Nanobody design against a bacterial EF-Tu-like domain

Target, a bacterial translation elongation factor EFTu-like domain-containing protein: MVVLGRAEVRATFKIPKHGFIAGCYVVEGEIRRNAKARVLRQTEVKFEGEFASLKHHTEDVREIRQGFECGIGLKGFNDIKVGDQIECFTTELVPVA

Starting nanobody, numbered sequentially along the chain: QVQLVESGGGLVQAGDSLRLSCAASGRTSGLGSSGWFRQALGKEREFVAVINRSGGRTYYTDSVKGRFTISRDNAKNTVYLQMNSLKPEDTAVYYCARTAVETDLLLALPEIFDYWGQGTQVTVSS

This is the structural model for those sequences.
């Protein structure tokens, strides 16, 4: 497991056809659309799975770095709350250049 | 509930200006970001501009940057779109929208907006 980044959930938006979108600020590293997601609430893991969407302003993006706001959708998880941390990670070994 | 009513549309000539207003009524405390969207005949609805809850941050689609300005007057529960240097390509029904989520985040996804106006027609002749 290699942690790539972390985003703080600052708002939640109920979307009838998609469940919830978490309005987030990336506080560390980056969020990658094709990586794995883990939701942390205080010290508890509430979800581990995949991103359903990653958006910046109006656009779907592949990644978003520390210091930017984004909208995050999670596959099959709708219990997202303000204050949750979304940790972006990979279970693949990172290639040495 | 919240009701949004647009006004200020009309028929103008290319190069003219218009100012759209979006008045909110009902239970307006706690409303967040406000946006303008437009839909031309035969096209999908597209994003135009968004302003966050405090009014300190804005974002515009590329085709209107430098010509359109979104603003808000929270005391009047009203959001404005000042449209300068209008072009025939700006012809559309303009809709205002607001999120019920009280946040300063600046997201412009149409699906996050809970309240929508009925629309006001803007027609720009060449």
């Amino acid at each position: 497991m290699v942690v790539l980044g972390r985003a703080e959930v600052r708002a939640t938006f109920k979307i009838p056809k998609h469940g919830f979108i978490a309005g987030c600020y990336v506080v560390e590293g980056e969020i990658r659309r094709n990586a794995k997601a883990r939701v942390l609430r205080q010290t508890e893991v509430k979800f581990e799975g995949e991103f359903a969407s990653l958006k910046h302003h109006t656009e779907d993006v592949r990644e978003i770095r520390q210091g930017f706001e984004c909208g995050i959708g999670l596959k099959g998880f709708n219990d997202i709350k303000v204050g949750d941390q979304i940790e972006c990670f990979t279970t693949e070994l990172v290639p040495v250049a | 509930q919240v009701q949004l009513v647009e006004s200020g549309g009309g028929l103008v000539q290319a190069g003219d200006s218009l100012r759209l207003s979006c008045a909110a009524s009902g239970r307006t405390s706690g409303l967040g970001s406000s946006g303008w969207f437009r839909q031309a005949l035969g096209k999908e609805r597209e994003f135009v501009a968004v302003i966050n809850r405090s009014g300190g941050r804005t974002y515009y689609t590329d085709s209107v940057k430098g010509r359109f300005t979104i603003s808000r007057d929270n005391a009047k529960n009203t959001v404005y779109l000042q449209m300068n240097s209008l072009k025939p390509e700006d012809t559309a029904v303009y809709y205002c929208a607001r999120t019920a989520v009280e946040t300063d985040l600046l997201l412009a996804l149409p699906e996050i907006f809970d309240y929508w106006g009925q629309g006001t027609q803007v027609t720009v002749s060449s």

All structures and effects described here come from computational prediction rather than measurement.

1. The nanobody changes are Val50→Ile + Ala108→Gly. Val50, in CDR2, has no steady target contact, while Ala108, in CDR3, forms a backbone-to-backbone hydrogen bond with target His57. The variant is predicted to lose much of its affinity and cannot be placed reliably. Glycine may loosen the loop, but neither change is tested alone. The starting design remains the parent sequence.

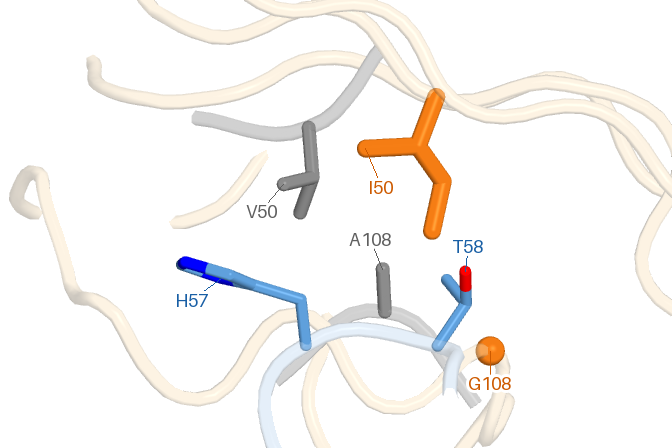
Val50→Ile + Ala108→Gly near target His57 and Thr58, with old side chains gray, new ones orange and target residues blue. Throughout, dashed lines are the polar contacts of just the one model drawn; the text goes by what most predictions agree on, which may be fewer bonds.

2. Leu109→Gln + Ile112→Tyr alters two CDR3 residues: Leu109 touches target Lys55 and Thr58, and Ile112 touches target Phe13. Predicted affinity is lower than the parent's. Gln109 hydrogen-bonds to the target backbone at His57 and Thr58, and Tyr112 adds target Ile21. However, Ala108 loses its backbone hydrogen bond, which may outweigh these additions. Both changes are dropped.

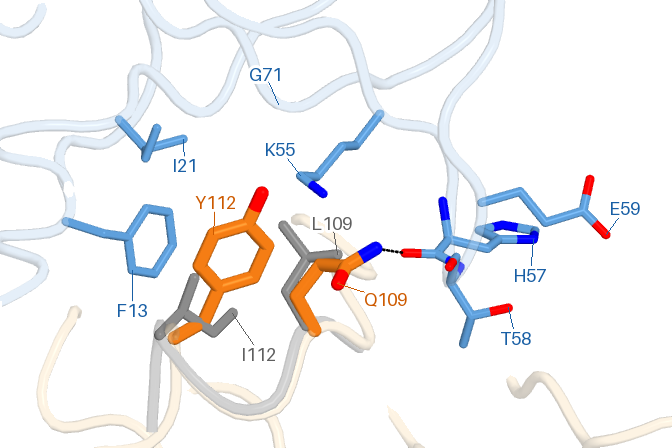
Leu109→Gln + Ile112→Tyr with target Phe13, Ile21, Lys55, His57 and Thr58.

3. Val50→Ile + Leu109→Pro replaces the noncontacting valine and the leucine against target Lys55 and Thr58. This variant is the stronger predicted binder and becomes the parent sequence. Ile50 has no steady contact, Pro109 retains Lys55, and the binder's Leu107 gains target Gly71. Proline restricts the backbone and may help hold CDR3 in shape.

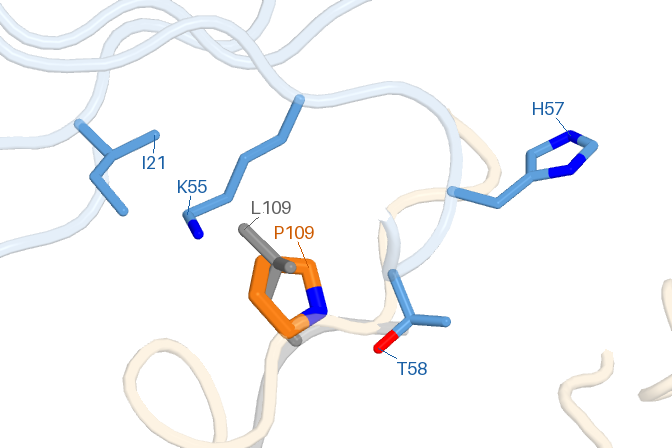
Leu109→Pro with target Ile21, Lys55, His57 and Thr58.

4. Leu107→Arg + Ile112→Pro changes two CDR3 residues that touch target Phe13; Leu107 also meets target Cys70 and Gly71. The prediction is a large affinity loss, with no dependable binding mode, so the parent stays. Burying a charge on this nonpolar surface is probably costly, and proline could also distort the loop.

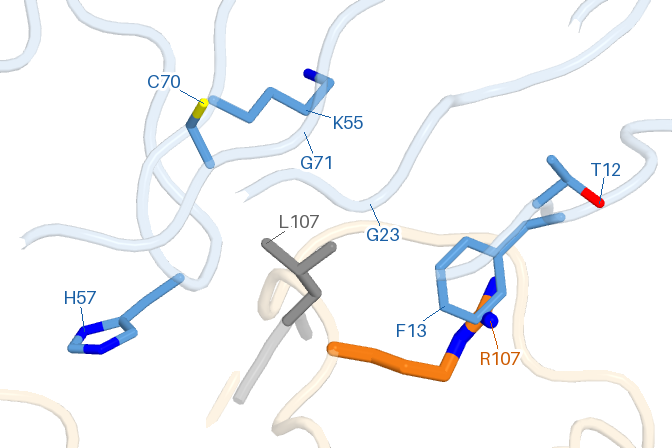
Leu107→Arg overlaid on the parent's pose, with target Phe13, Cys70 and Gly71.

5. In CDR3, Thr99→Pro + Leu107→Lys replaces a threonine that only grazes target Phe13 and the leucine against target Phe13, Cys70 and Gly71. The variant is expected to lose affinity sharply and is discarded, its placement uncertain. This second result with a charge suggests that position 107 needs a hydrophobic residue, although Pro99 may contribute.

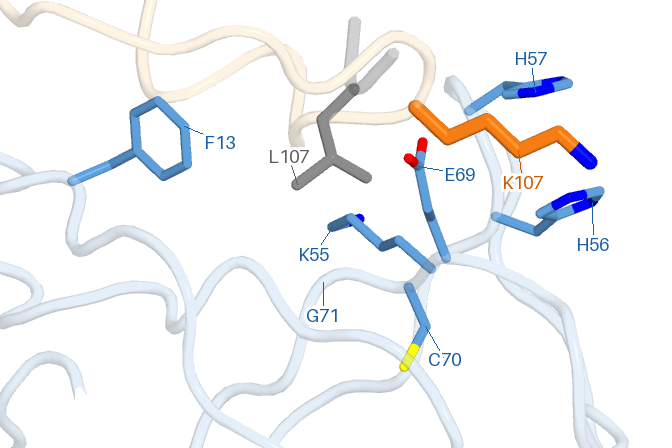
Leu107→Lys overlaid on the parent's pose, with target Phe13, Cys70 and Gly71.

6. The next changes are Arg57→Tyr + Leu105→Ile. The binder's Arg57, in CDR2, forms a salt bridge with target Glu69, and Leu105, in CDR3, lies against target Arg10, Gly23 and Glu69. Computed affinity is lower, so the parent is kept. Tyr57 makes no steady contact, Ile105 keeps leucine's partners, and Ile112 gains target Ile15. Either the missing salt bridge or isoleucine's branching near the backbone could be responsible.

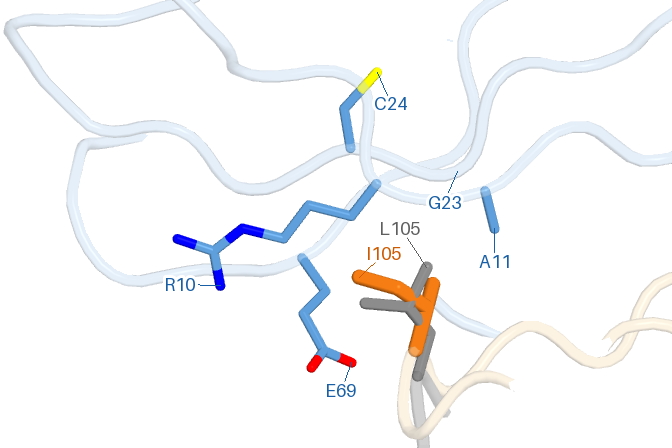
Leu105→Ile with target Arg10, Gly23 and Glu69.

7. Arg57→Gly + Ile112→Val replaces the salt-bridge partner of target Glu69 and an isoleucine touching target Phe13. The variant is predicted to bind about as well as the parent, which stays. Gly57 has no steady contact, Val112 still reaches Phe13, and Leu107 loses target Cys70. The salt bridge therefore appears dispensable, unless valine compensates for its loss.

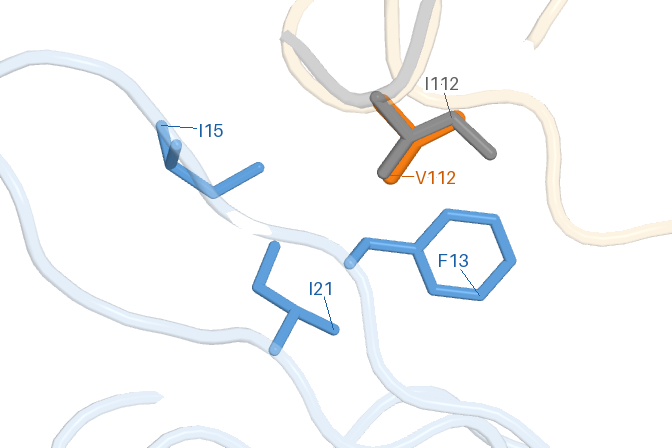
Ile112→Val with target Phe13, Ile15 and Ile21.

8. Ser33→Thr + Ala108→Gly alters a CDR1 serine without steady target contact and the alanine hydrogen-bonded to target His57. The result is a predicted affinity gain, and both changes are carried forward. Thr33 stays off the target and Gly108 keeps the bond. Ile50 now meets target His57 and Thr58, and Leu106 meets His57. Removing a methyl group may let these surfaces approach. Ile50 and Gly108 also occur in variant 1, so their effect seems to depend on Pro109, Thr33 or both.

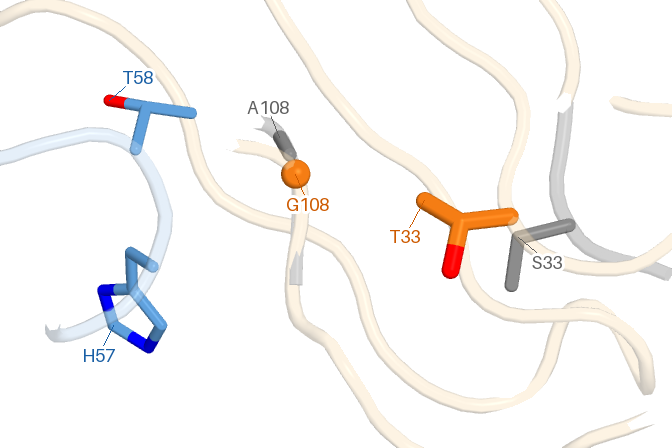
Ser33→Thr + Ala108→Gly, shown with target His57 and Thr58.

9. Leu105→His + Leu107→Trp replaces the leucines against target Gly23 and Glu69 (Leu105) and target Phe13, Cys70 and Gly71 (Leu107). The variant is predicted to lose much affinity and is set aside. No reliable complex emerges. Tryptophan may be too bulky for this site, or histidine too polar for its own.

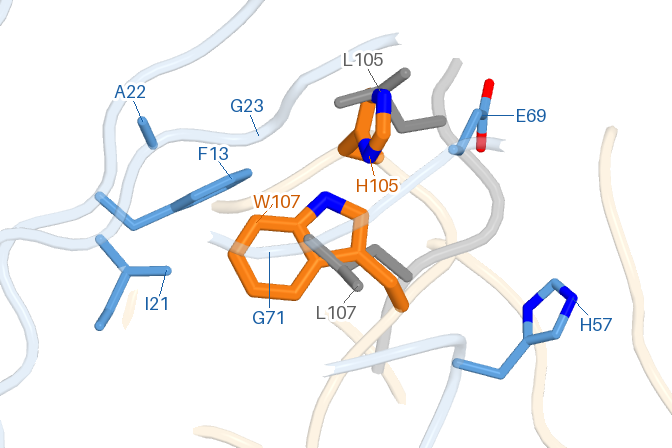
Leu105→His + Leu107→Trp with target Phe13, Gly23, Glu69 and Gly71.

10. Thr99→Phe + Glu111→Trp puts aromatic rings into CDR3. In the current parent, Thr99 touches target Phe13, while Glu111 touches target Ile21 and forms a salt bridge with target Lys55. Modelled affinity is far lower, and the binding mode is unresolved. Losing the charge pair or crowding the loop could explain this. Neither change is kept.

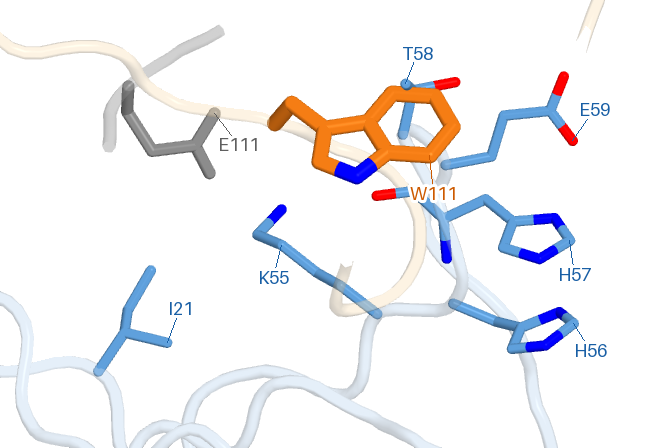
Glu111→Trp overlaid on the parent's pose, with target Ile21 and Lys55.

11. Val101→Thr + Pro109→Glu changes CDR3 residues resting against target Phe13 (Val101) and target Lys55 and Thr58 (Pro109). This is a much weaker predicted binder, with no trustworthy placement, and the parent stands. Threonine puts a hydroxyl into a nonpolar contact, while glutamate gives up proline's rigidity. Either cost might exceed any attraction to Lys55.

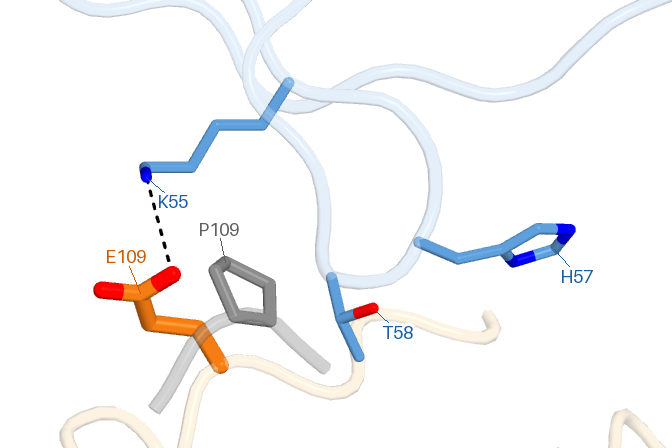
Pro109→Glu with target Lys55, His57 and Thr58.

12. Pro109→Leu + Ile112→Thr restores the original leucine beside target Lys55 and Thr58 and replaces the isoleucine on target Phe13. A large affinity loss is predicted, without a credible complex, so both are dropped. As in variant 1, Leu109 accompanies Ile50 and Gly108, suggesting that this pair needs the proline's support. Polar Thr112 may also suit Phe13 poorly.

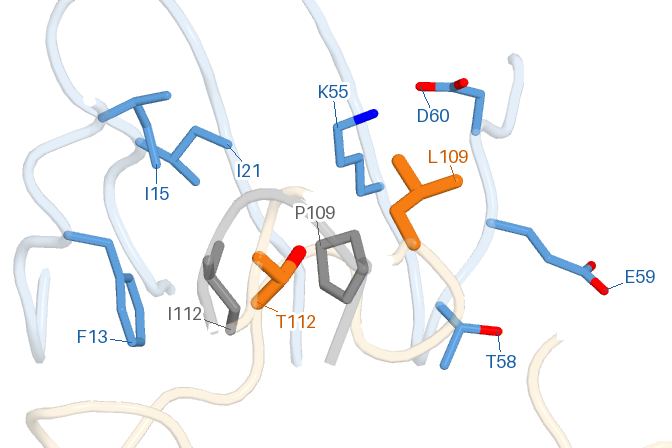
Pro109→Leu + Ile112→Thr overlaid on the parent's pose, with target Phe13, Lys55 and Thr58.

13. Leu105→Ile + Pro109→Ser alters the contacts with target Gly23 and Glu69 (Leu105) and target Lys55 and Thr58 (Pro109). The variant is expected to lose affinity and is not adopted. Ile105 adds target Arg10, but Ser109 keeps only Lys55. Ile50 separates from target His57 and Thr58, and Leu106 from His57. A looser loop is a plausible cause, although Ile105 also appears in variant 6.

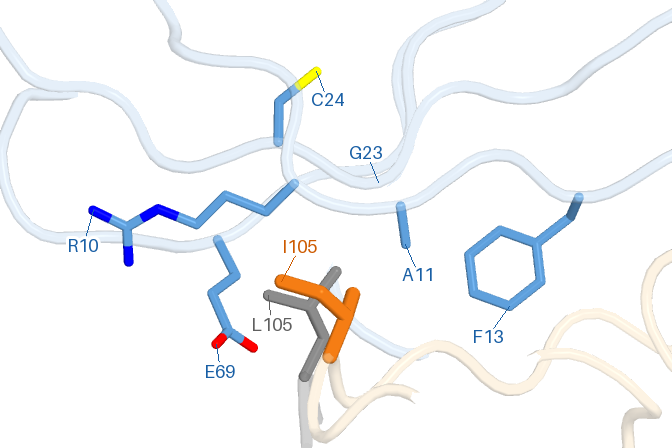
Leu105→Ile with target Arg10, Gly23 and Glu69.

14. Leu105→Met + Leu107→Phe revisits the leucines touching target Gly23 and Glu69, and target Phe13, Cys70 and Gly71, respectively. Predicted affinity is higher, making this the new parent sequence. Met105 keeps the same partners, while Phe107 trades Cys70 for target Ile21 and Lys55. Ile112 gains target Ile15, and Thr99 leaves Phe13. A single aromatic ring may fill the site better than leucine, with flexible methionine adapting nearby.

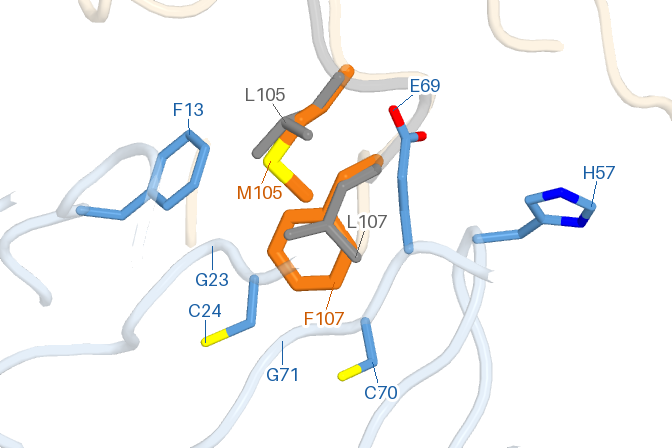
Leu105→Met + Leu107→Phe with target Phe13, Gly23, Glu69 and Gly71.

15. Ile50→Val + Met105→Leu reverts the residues touching target His57 and Thr58 (Ile50) and target Gly23 and Glu69 (Met105). The variant is the weaker predicted binder, so the parent is retained. Shorter Val50 only brushes Thr58, Leu105 keeps methionine's partners, and Ile112 loses target Ile15. At least one of Ile50 and Met105 thus seems to help alongside Phe107.

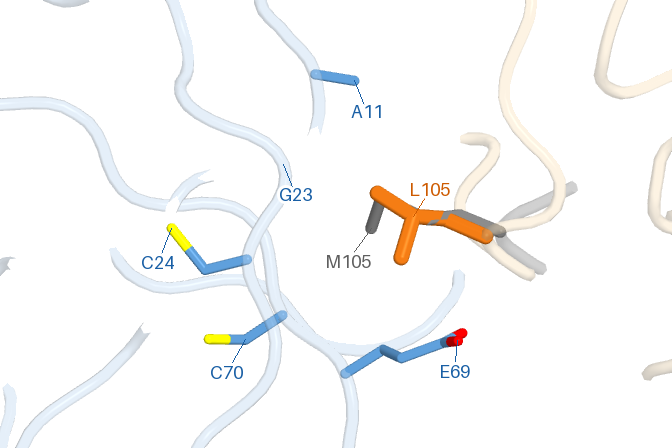
Met105→Leu with target Gly23 and Glu69.

16. Arg57→Asn + Ile112→Trp replaces the arginine paired with target Glu69 and the isoleucine against target Phe13 and Ile15. The prediction is a large affinity loss, and the parent stays. Asn57 has no steady contact. Trp112 adds target Ile21 and Lys55, and Met105 and Phe107 gain partners, but Phe107 loses Ile21 and Ile50 loses target His57 and Thr58. Since variant 7 tolerates losing the salt bridge, tryptophan displacing its neighbours is the likelier cause.

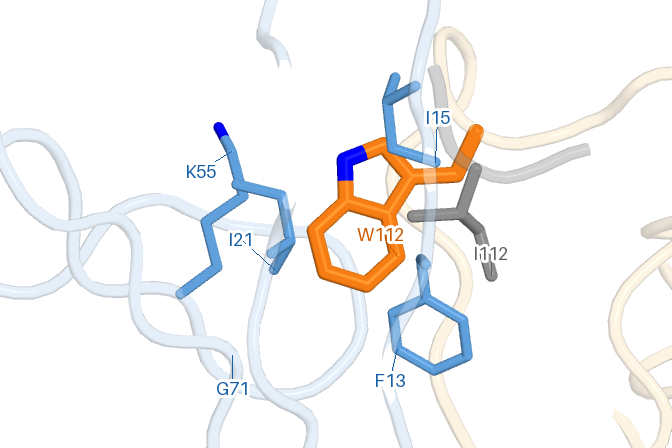
Ile112→Trp with target Phe13, Ile15, Ile21 and Lys55.

The best design is variant 14, carrying Ser33→Thr + Val50→Ile + Leu105→Met + Leu107→Phe + Ala108→Gly + Leu109→Pro. Its interface is confidently modelled, and its predicted affinity far exceeds that of the starting nanobody.

Final sequence: QVQLVESGGGLVQAGDSLRLSCAASGRTSGLGTSGWFRQALGKEREFVAIINRSGGRTYYTDSVKGRFTISRDNAKNTVYLQMNSLKPEDTAVYYCARTAVETDMLFGPPEIFDYWGQGTQVTVSS

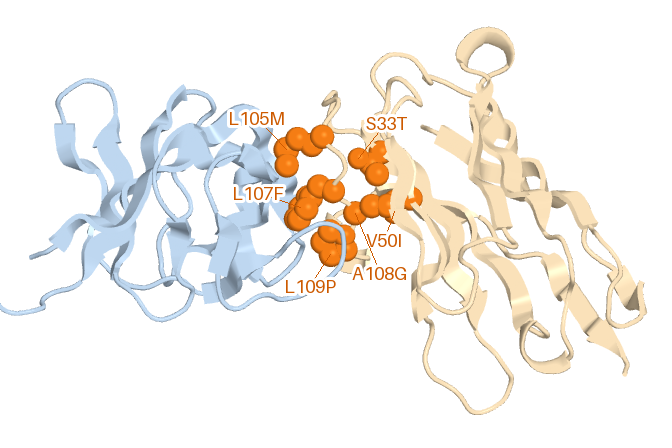
The final complex, with the target pale blue, the binder pale orange and side chains that differ from the start as orange spheres.

The predictions favor a binder whose CDR3 covers target Phe13 and the neighbouring strands with hydrophobic side chains: valine at 101, phenylalanine at 107 and isoleucine, or perhaps valine, at 112. Methionine suits binder position 105, against target Gly23 and Glu69. At the target's His57–Thr58 loop, they favor Ile50 for nonpolar contact, Gly108 for close approach and a backbone hydrogen bond, and Pro109, probably for rigidity. The binder's Glu111 pairs with target Lys55 and seems worth keeping, whereas its Arg57 salt bridge with target Glu69 looks less essential.

Because every change is tested in a pair, the cautions are inferences. The predictions disfavor positive charge at binder position 107, tryptophan at 107, 111 or 112, polar replacements beside target Phe13, and loss of Pro109. Added contacts do not appear to pay when they disturb the hold on the target's His57–Thr58 loop.